# Tuning a nanobody against a charged phosphatase surface

The site on this phosphatase poses a problem of mixed chemistry. Acidic and basic side chains lie close together, interspersed with histidines and a few residues that offer nonpolar surface. A binder must cover those patches while repaying the charged groups for the water it displaces.

Target sequence: MTAAPTRDELRDHLLTHRIAGAVATPREDNLRKYAMFAERDPYHLFGLEPERVWTQGDVIKLMADRAGVSADPKFRAGQDHIDVDLTLDGLDRFADRLGVARERRQRVLVATGHPSTLLAVHLAFATGLREAGCEVIEAGAGWSYQASAQVGRKRRSIAYFGGVGVTAEGGSLVHTHSARPIRAALASLAGDGEPLPDLVVADHGWCGGAGQTGIDAIGFADSNDPALFIGEAEGMVQVAVPLDDGIAPRHYTPMSRYVLARAGLSGAL

Starting nanobody (VHH): QVQLQESGGGLVQPGGSLRLSCAASGTIANIELMGWYRQAPGKERELVASISIDDDLYYAESVEGRFTISRDNVKNTLYLQMNSLKPEDTAMYYCRDFDTNSWGQGTQVTVSS

Predicted complex (target, then binder):
Amino acid sequence: MTAAPTRDELRDHLLTHRIAGAVATPREDNLRKYAMFAERDPYHLFGLEPERVWTQGDVIKLMADRAGVSADPKFRAGQDHIDVDLTLDGLDRFADRLGVARERRQRVLVATGHPSTLLAVHLAFATGLREAGCEVIEAGAGWSYQASAQVGRKRRSIAYFGGVGVTAEGGSLVHTHSARPIRAALASLAGDGEPLPDLVVADHGWCGGAGQTGIDAIGFADSNDPALFIGEAEGMVQVAVPLDDGIAPRHYTPMSRYVLARAGLSGAL
Amino acid sequence: QVQLQESGGGLVQPGGSLRLSCAASGTIANIELMGWYRQAPGKERELVASISIDDDLYYAESVEGRFTISRDNVKNTLYLQMNSLKPEDTAMYYCRDFDTNSWGQGTQVTVSS
Repeated sequence: MTAAPTRDELRDHLLTHRIAGAVATPREDNLRKYAMFAERDPYHLFGLEPERVWTQGDVIKLMADRAGVSADPKFRAGQDHIDVDLTLDGLDRFADRLGVARERRQRVLVATGHPSTLLAVHLAFATGLREAGCEVIEAGAGWSYQASAQVGRKRRSIAYFGGVGVTAEGGSLVHTHSARPIRAALASLAGDGEPLPDLVVADHGWCGGAGQTGIDAIGFADSNDPALFIGEAEGMVQVAVPLDDGIAPRHYTPMSRYVLARAGLSGAL
Repeated sequence: QVQLQESGGGLVQPGGSLRLSCAASGTIANIELMGWYRQAPGKERELVASISIDDDLYYAESVEGRFTISRDNVKNTLYLQMNSLKPEDTAMYYCRDFDTNSWGQGTQVTVSS
């Protein structure tokens, strides 16, 4: 097991693999998604219901402040950016919240809407939390719903892998923005008379849906996904970490080690 | 530029069913989100249902359980299956491509006894 990187080593790694810095998500995609969010399109809200009116211009300003995208409204296409120091500061706050969960042996639900890239990252967190004496919750396992998009009916369900909640369809793990899985998981706990989680560690709709219900929620988000940062600004999300979430999974390993070390967790073996 | 053409509207009795279609043409590469809106006389246009490239579905509370959105990526066609229709569903129904903010001309649905 390689030791956790220093903050400077992690900075260089994040920039080299474009997890931060000159990321693959282009300016025009950011602007398009900010406009869709401003119109309160459900796919981009991640299950949050912002109380303020957010225009596209308001979203641009927020994302410049919280993720480091260009603040210039005249910059309409090309290379946008994620500020690596905002990523590192976010990872520190993310890790510190995990440290609180460790110290208090909290009930934690860990999940991802982007399992192709982020499953291993979240597995490391779930493993570390469980080994530290936290209760890693697998609520709503097996809950399913119809997700018909084309000819034939498809069912999606909640599945857990090593304590990480995902959405499964047939033999595949699917990418999703939907908050339906987290809402079903929380409803399952309530129906069984079980306490809600103290913390949800997730992304996309798993994170946003939890935050909307008043549960502490921390998560990662790409520069084209403003919802968790808006949720952070309104106090519904406790930490939103800006990063490119579409990178090959192995490149997140130094980040996971950094977070675990700072949180006082030993995680991956 | 995306061109959208709705069809399938009509007059139907309460409890009946209709299936709306929206054919997309033109520059249709990478359409990530489409939906159906409706507008009753004197009211604002409201989102009824949407479907993403990831097959994430949204339904307005008033139609959930009765309406089903779907798409056919080979035909580039969006569908809205409307069951158990109520007089309150009477409206002009519009198809929208969110990515280009393109709208169809609409198709009328009238539910009356």

Residues are numbered sequentially along each chain, not by an antibody scheme. Every structure and outcome here comes from computation, not from measurement. Each mutant is built on, and compared with, the incumbent, the best design so far.

## 1. D54K

D54K comes out far behind in the prediction. The binder's Asp54, in CDR2, hydrogen-bonds to target Tyr43 and His175, and its backbone bonds to target Arg156. The mutant cannot be placed reliably, perhaps because lysine brings a long, positive side chain near that arginine.

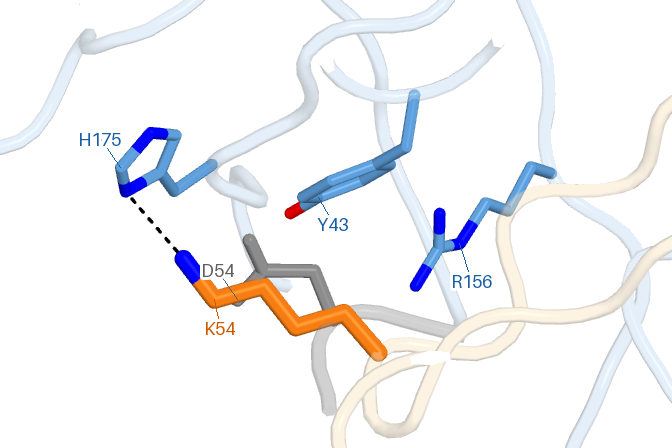
D54K beside target Tyr43, Arg156 and His175, with the old side chain gray, the new one orange and target residues blue. Dashes in these pictures mark polar contacts in a single prediction; some don't hold up in repeat predictions, and the text doesn't count them.

## 2. S52M and D56Y

With S52M and D56Y, the modelled interface deteriorates sharply. Both original CDR2 residues rest on target Tyr43. Asp56 also forms a salt bridge with target Arg156 and hydrogen bonds to Thr176 and the His177 backbone. No dependable binding mode remains, and either added bulk or lost charge could be responsible.

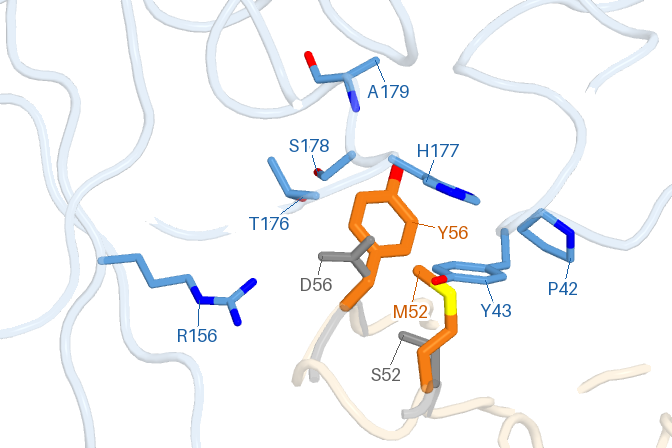
S52M and D56Y, overlaid on the incumbent's pose, near target Tyr43, Arg156 and Thr176.

## 3. Y58S and D99W

The pair Y58S and D99W falls far behind in the prediction. In the incumbent, CDR2 Tyr58 lies against target Pro42, and CDR3 Asp99 touches target Met36. One mutation removes a ring and the other adds a large one, so the resulting uncertain placement cannot be pinned on either.

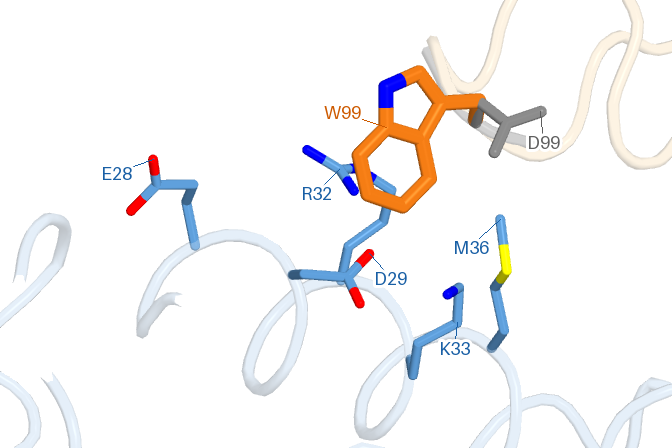
D99W, overlaid on the incumbent's pose, near target Arg32, Lys33 and Met36.

## 4. D56E

D56E makes the modelled interface much worse. Glutamate keeps the charge that pairs with target Arg156, yet no convincing complex emerges. One extra methylene probably puts the carboxylate out of register with that arginine, Thr176 and the His177 backbone.

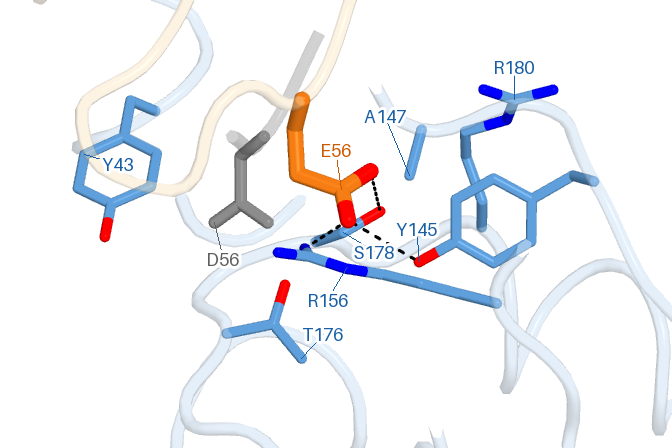
D56E near target Tyr43, Arg156 and Thr176.

## 5. S52V

S52V trails by a wide margin in the prediction. The binder's Ser52 sits against target Tyr43, and with valine the docking becomes uncertain. A nonpolar side chain often suits an aromatic neighbor, but this spot may lack room for a branched one.

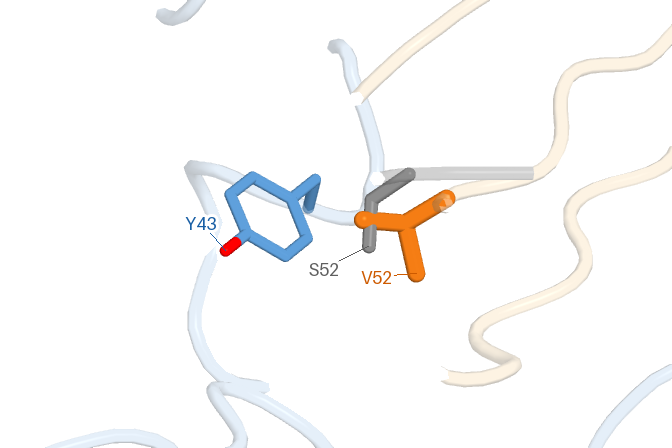
S52V beside target Tyr43.

## 6. F98I

F98I comes out far ahead in the prediction and becomes the incumbent. In CDR3, Phe98 lay against target Asp41, whereas Ile98 meets target Met36, plausibly a better partner for a hydrocarbon side chain.

Other contacts adjust too. The binder's Glu32 gains a hydrogen bond and packing with target Tyr43 as Asp54 loses both, and Leu33 leaves target Asp41. Binder Asp55 also moves near the like-charged target Glu169, so the gain is the net result of several changes.

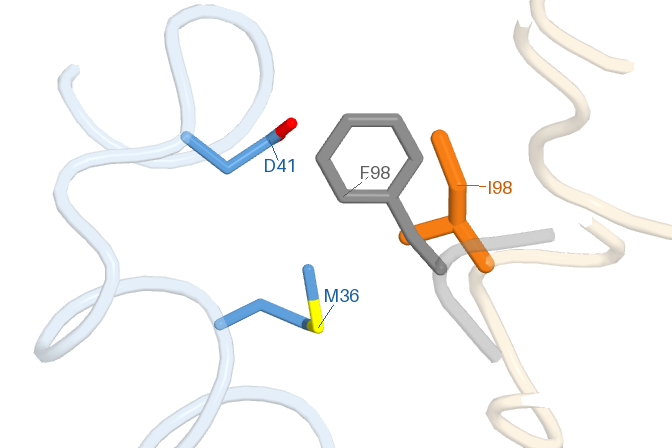
F98I with target Met36 and Asp41.

## 7. D55Q and D56Q

Under D55Q and D56Q, the modelled interface deteriorates severely. Neutralizing binder Asp55 could ease repulsion from target Glu169, but neutralizing Asp56 forfeits the salt bridge to target Arg156. The complex has no trustworthy arrangement. Mutant 4 makes position 56 the likelier cause, though this pair cannot establish that.

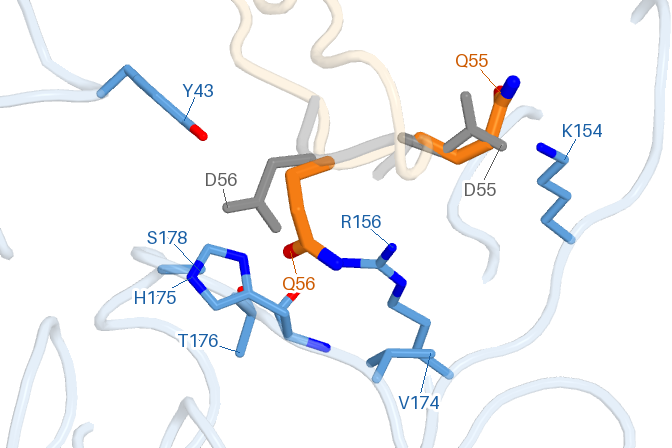
D55Q and D56Q, overlaid on the incumbent's pose, near target Lys154, Arg156 and Thr176.

## 8. R96F

The prediction puts R96F far behind. Arg96, in CDR3, forms a salt bridge with target Glu39. Phenylalanine finds no lasting partner and the nanobody docks differently, suggesting that the charge pair helps set its orientation.

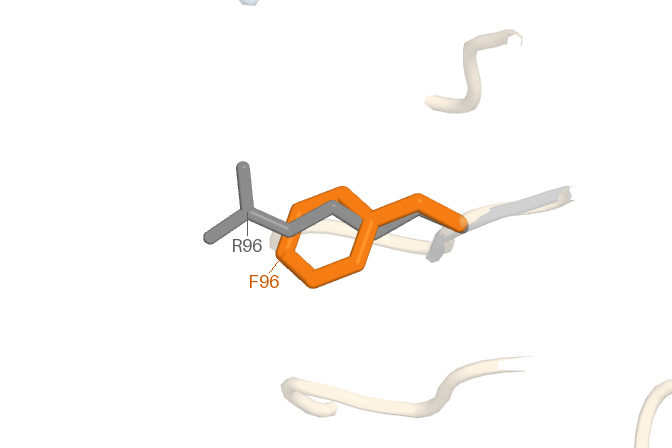
R96F, with the incumbent overlaid on the new pose and no target residue near enough to draw.

## 9. I53R and L57V

Together, I53R and L57V improve the modelled interface, and both are carried forward. CDR2 position 53 makes no persistent target contact before or after, while Val57 rests on target Ala147 as Leu57 did. The neighboring binder Tyr58 gains packing against target Tyr43. A subtle resettling of the loop may explain the benefit, but neither mutation can be credited alone.

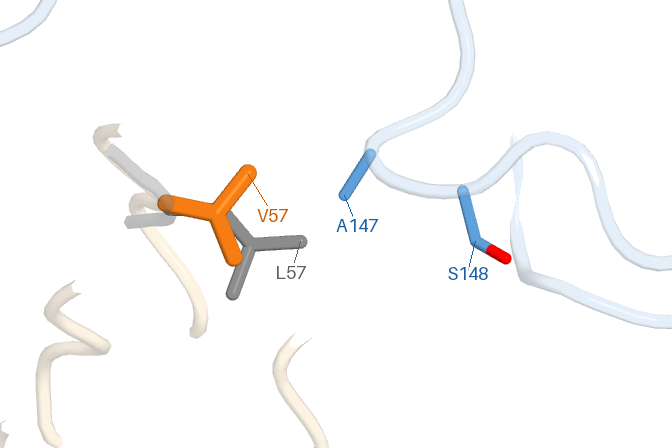
L57V beside target Ala147 and Ser148.

## 10. S52D

S52D leaves the design far behind in the prediction. Aspartate replaces the serine against target Tyr43, and the nanobody has no well-defined placement. Valine and aspartate differ in polarity but both exceed serine in size, which points to limited space.

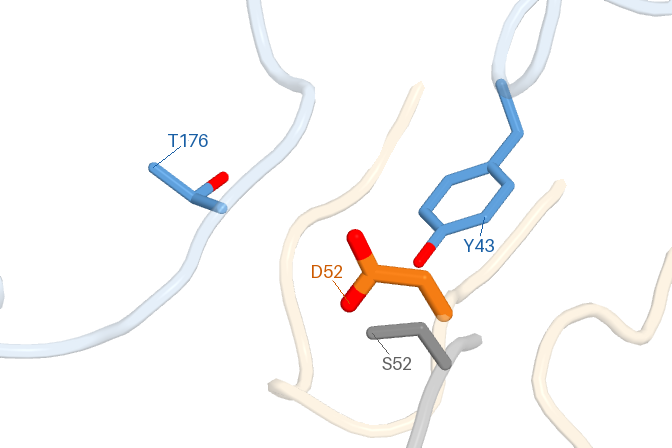
S52D near target Tyr43 and Thr176.

## 11. I98N

I98N comes out ahead in the prediction and takes over as incumbent. Binder Asn98 keeps the contact with target Met36 and adds a hydrogen bond from its own backbone to target Arg32. This position evidently need not be hydrophobic.

In CDR2, Asp55 leaves target Glu169 and gains a hydrogen bond to Ser148 and a salt bridge with Arg153. The improvement may therefore be spread across both loops.

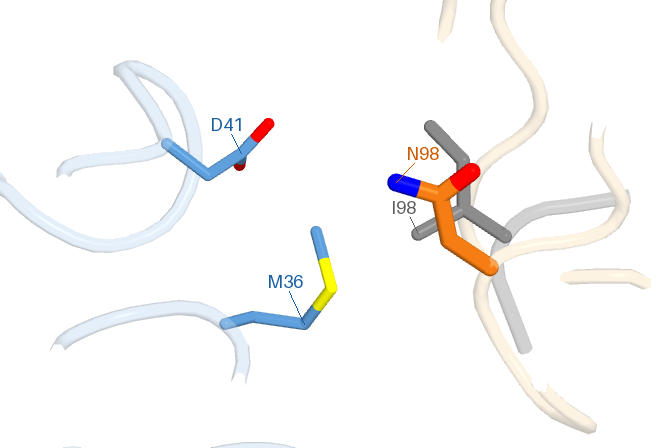
I98N with target Met36 and Asp41.

## 12. R96D

The modelled interface deteriorates greatly with R96D. Binder Arg96 pairs with target Glu39 but also lies near the positive target Arg32. Aspartate switches partners and forms a salt bridge with Arg32.

The nanobody shifts, making new contacts through Leu33, Tyr37 and Ser50, while its Glu32 loses bonds to target Lys33 and Tyr43. A new salt bridge seems poor compensation for disturbing the wider network.

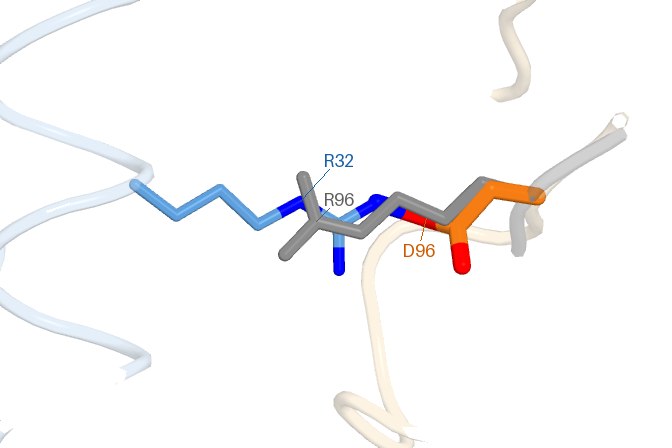
R96D beside target Arg32, with the incumbent overlaid on the new pose.

## 13. L33R and R96Y

Combining L33R with R96Y lands far behind in the prediction, with no credible docking. CDR1 Leu33 had supplied nonpolar contact with target Tyr43, and Arg96 the salt bridge to target Glu39. Earlier substitutions at 96 were costly by themselves, so this says little about position 33.

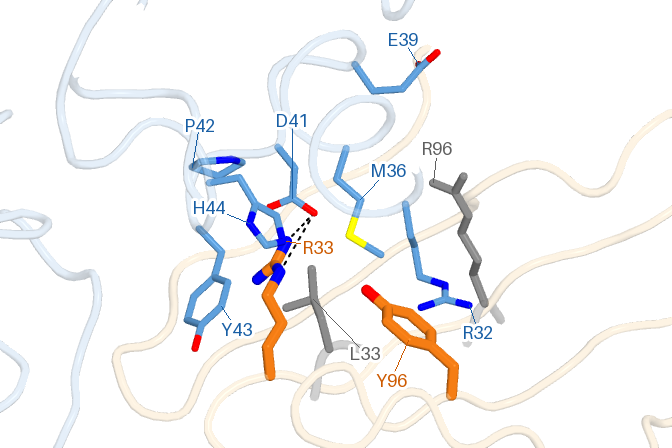
L33R and R96Y near target Glu39, Asp41 and Tyr43.

## 14. Y58R

Y58R causes a large deterioration of the modelled interface. Binder Tyr58 covers target Pro42 and Tyr43, whereas arginine hydrogen-bonds to the backbone of target Glu39 and Arg40. The nanobody moves, and although Arg53 and Asp54 now touch target Tyr43, its Leu33 packing and Glu32 hydrogen bond there are lost. The ring's flat surface appears to matter more than extra polar bonds.

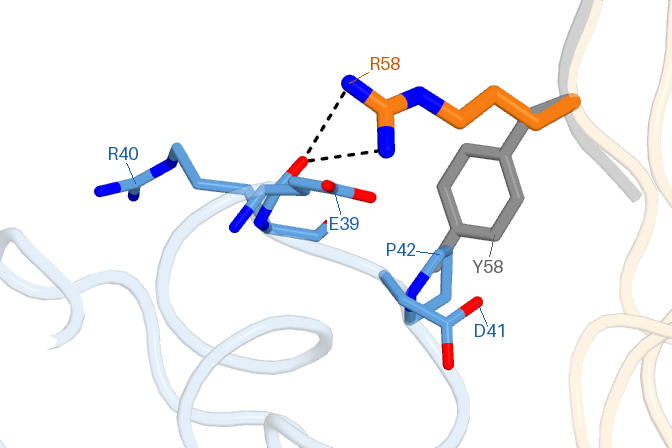
Y58R near target Glu39, Arg40 and Pro42, with the incumbent overlaid on the new pose.

## 15. D55E

D55E comes out about level in the prediction, so the incumbent keeps aspartate. Glutamate retains the hydrogen bond to target Ser148 and packs against it, but loses the salt bridge and packing with target Arg153. Binder Thr68 also picks up target Ala149. These exchanges seem to cancel, in contrast to the same substitution at 56.

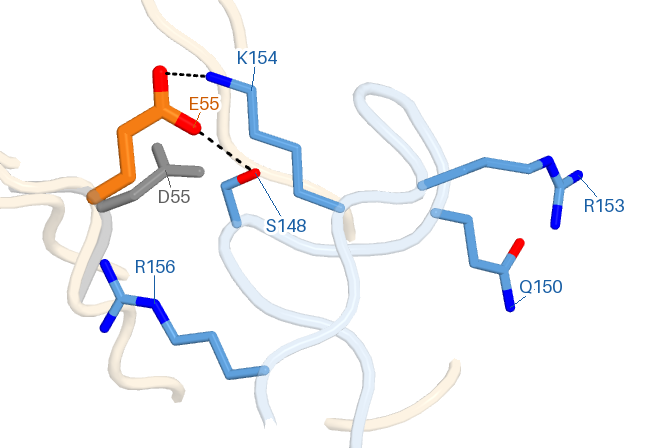
D55E near target Ser148 and Arg153.

## 16. D56A and N101Q

With D56A and N101Q, the design drops far behind in the prediction. Alanine cannot reproduce Asp56's bonds to target Arg156, Thr176 and His177, while glutamine lengthens a CDR3 residue that touches target Arg32. The binding mode is unresolved. Losing Asp56 is a plausible cause, but N101Q is never tested alone.

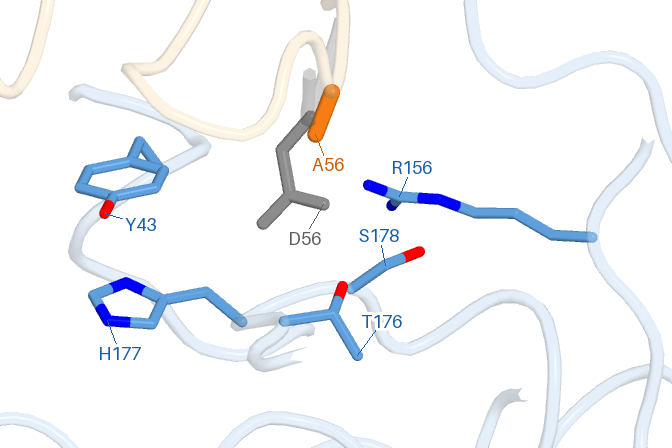
D56A, overlaid on the incumbent's pose, near target Arg156, Thr176 and His177.

## The resulting design

The best design is mutant 11, which differs from the start by I53R, L57V and F98N. It comes out far ahead of the starting nanobody in the prediction, with a confidently modelled interface.

Final sequence: QVQLQESGGGLVQPGGSLRLSCAASGTIANIELMGWYRQAPGKERELVASISRDDDVYYAESVEGRFTISRDNVKNTLYLQMNSLKPEDTAMYYCRDNDTNSWGQGTQVTVSS

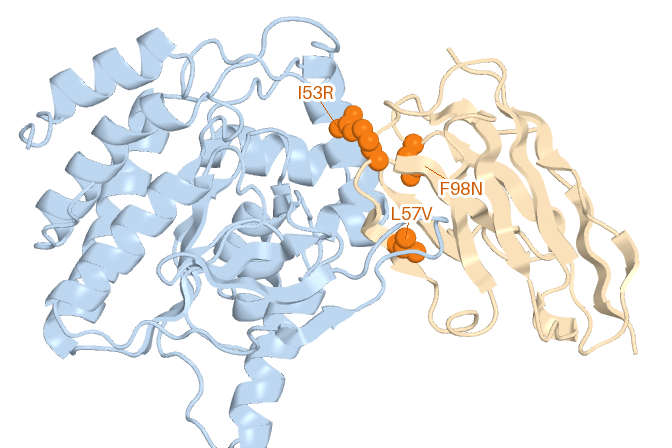
The final complex, with the target pale blue, the binder pale orange and the changed side chains as orange spheres.

## What this target wants from a binder

The predictions favor short acidic side chains in CDR2: Asp56 for target Arg156, Thr176 and the His177 backbone, and Asp54 beside target His175. Position 55 accepts either acid. Around target Tyr43 and Pro42, they favor a small Ser52 and an aromatic Tyr58, with binder Glu32 and Leu33 completing the cover of Tyr43.

In CDR3, they favor Arg96 opposite target Glu39, despite the nearby target Arg32. Position 98 does best with a modest side chain against target Met36, asparagine ahead of isoleucine and phenylalanine last. Arg53 and Val57 are supported only as a pair.

The changes to avoid, by these predictions, are enlarging residue 52, reversing the charge at 54, replacing Asp56 even with glutamate, and giving up Arg96 or the ring at 58. New bonds that come with a displaced nanobody do not repay the contacts lost.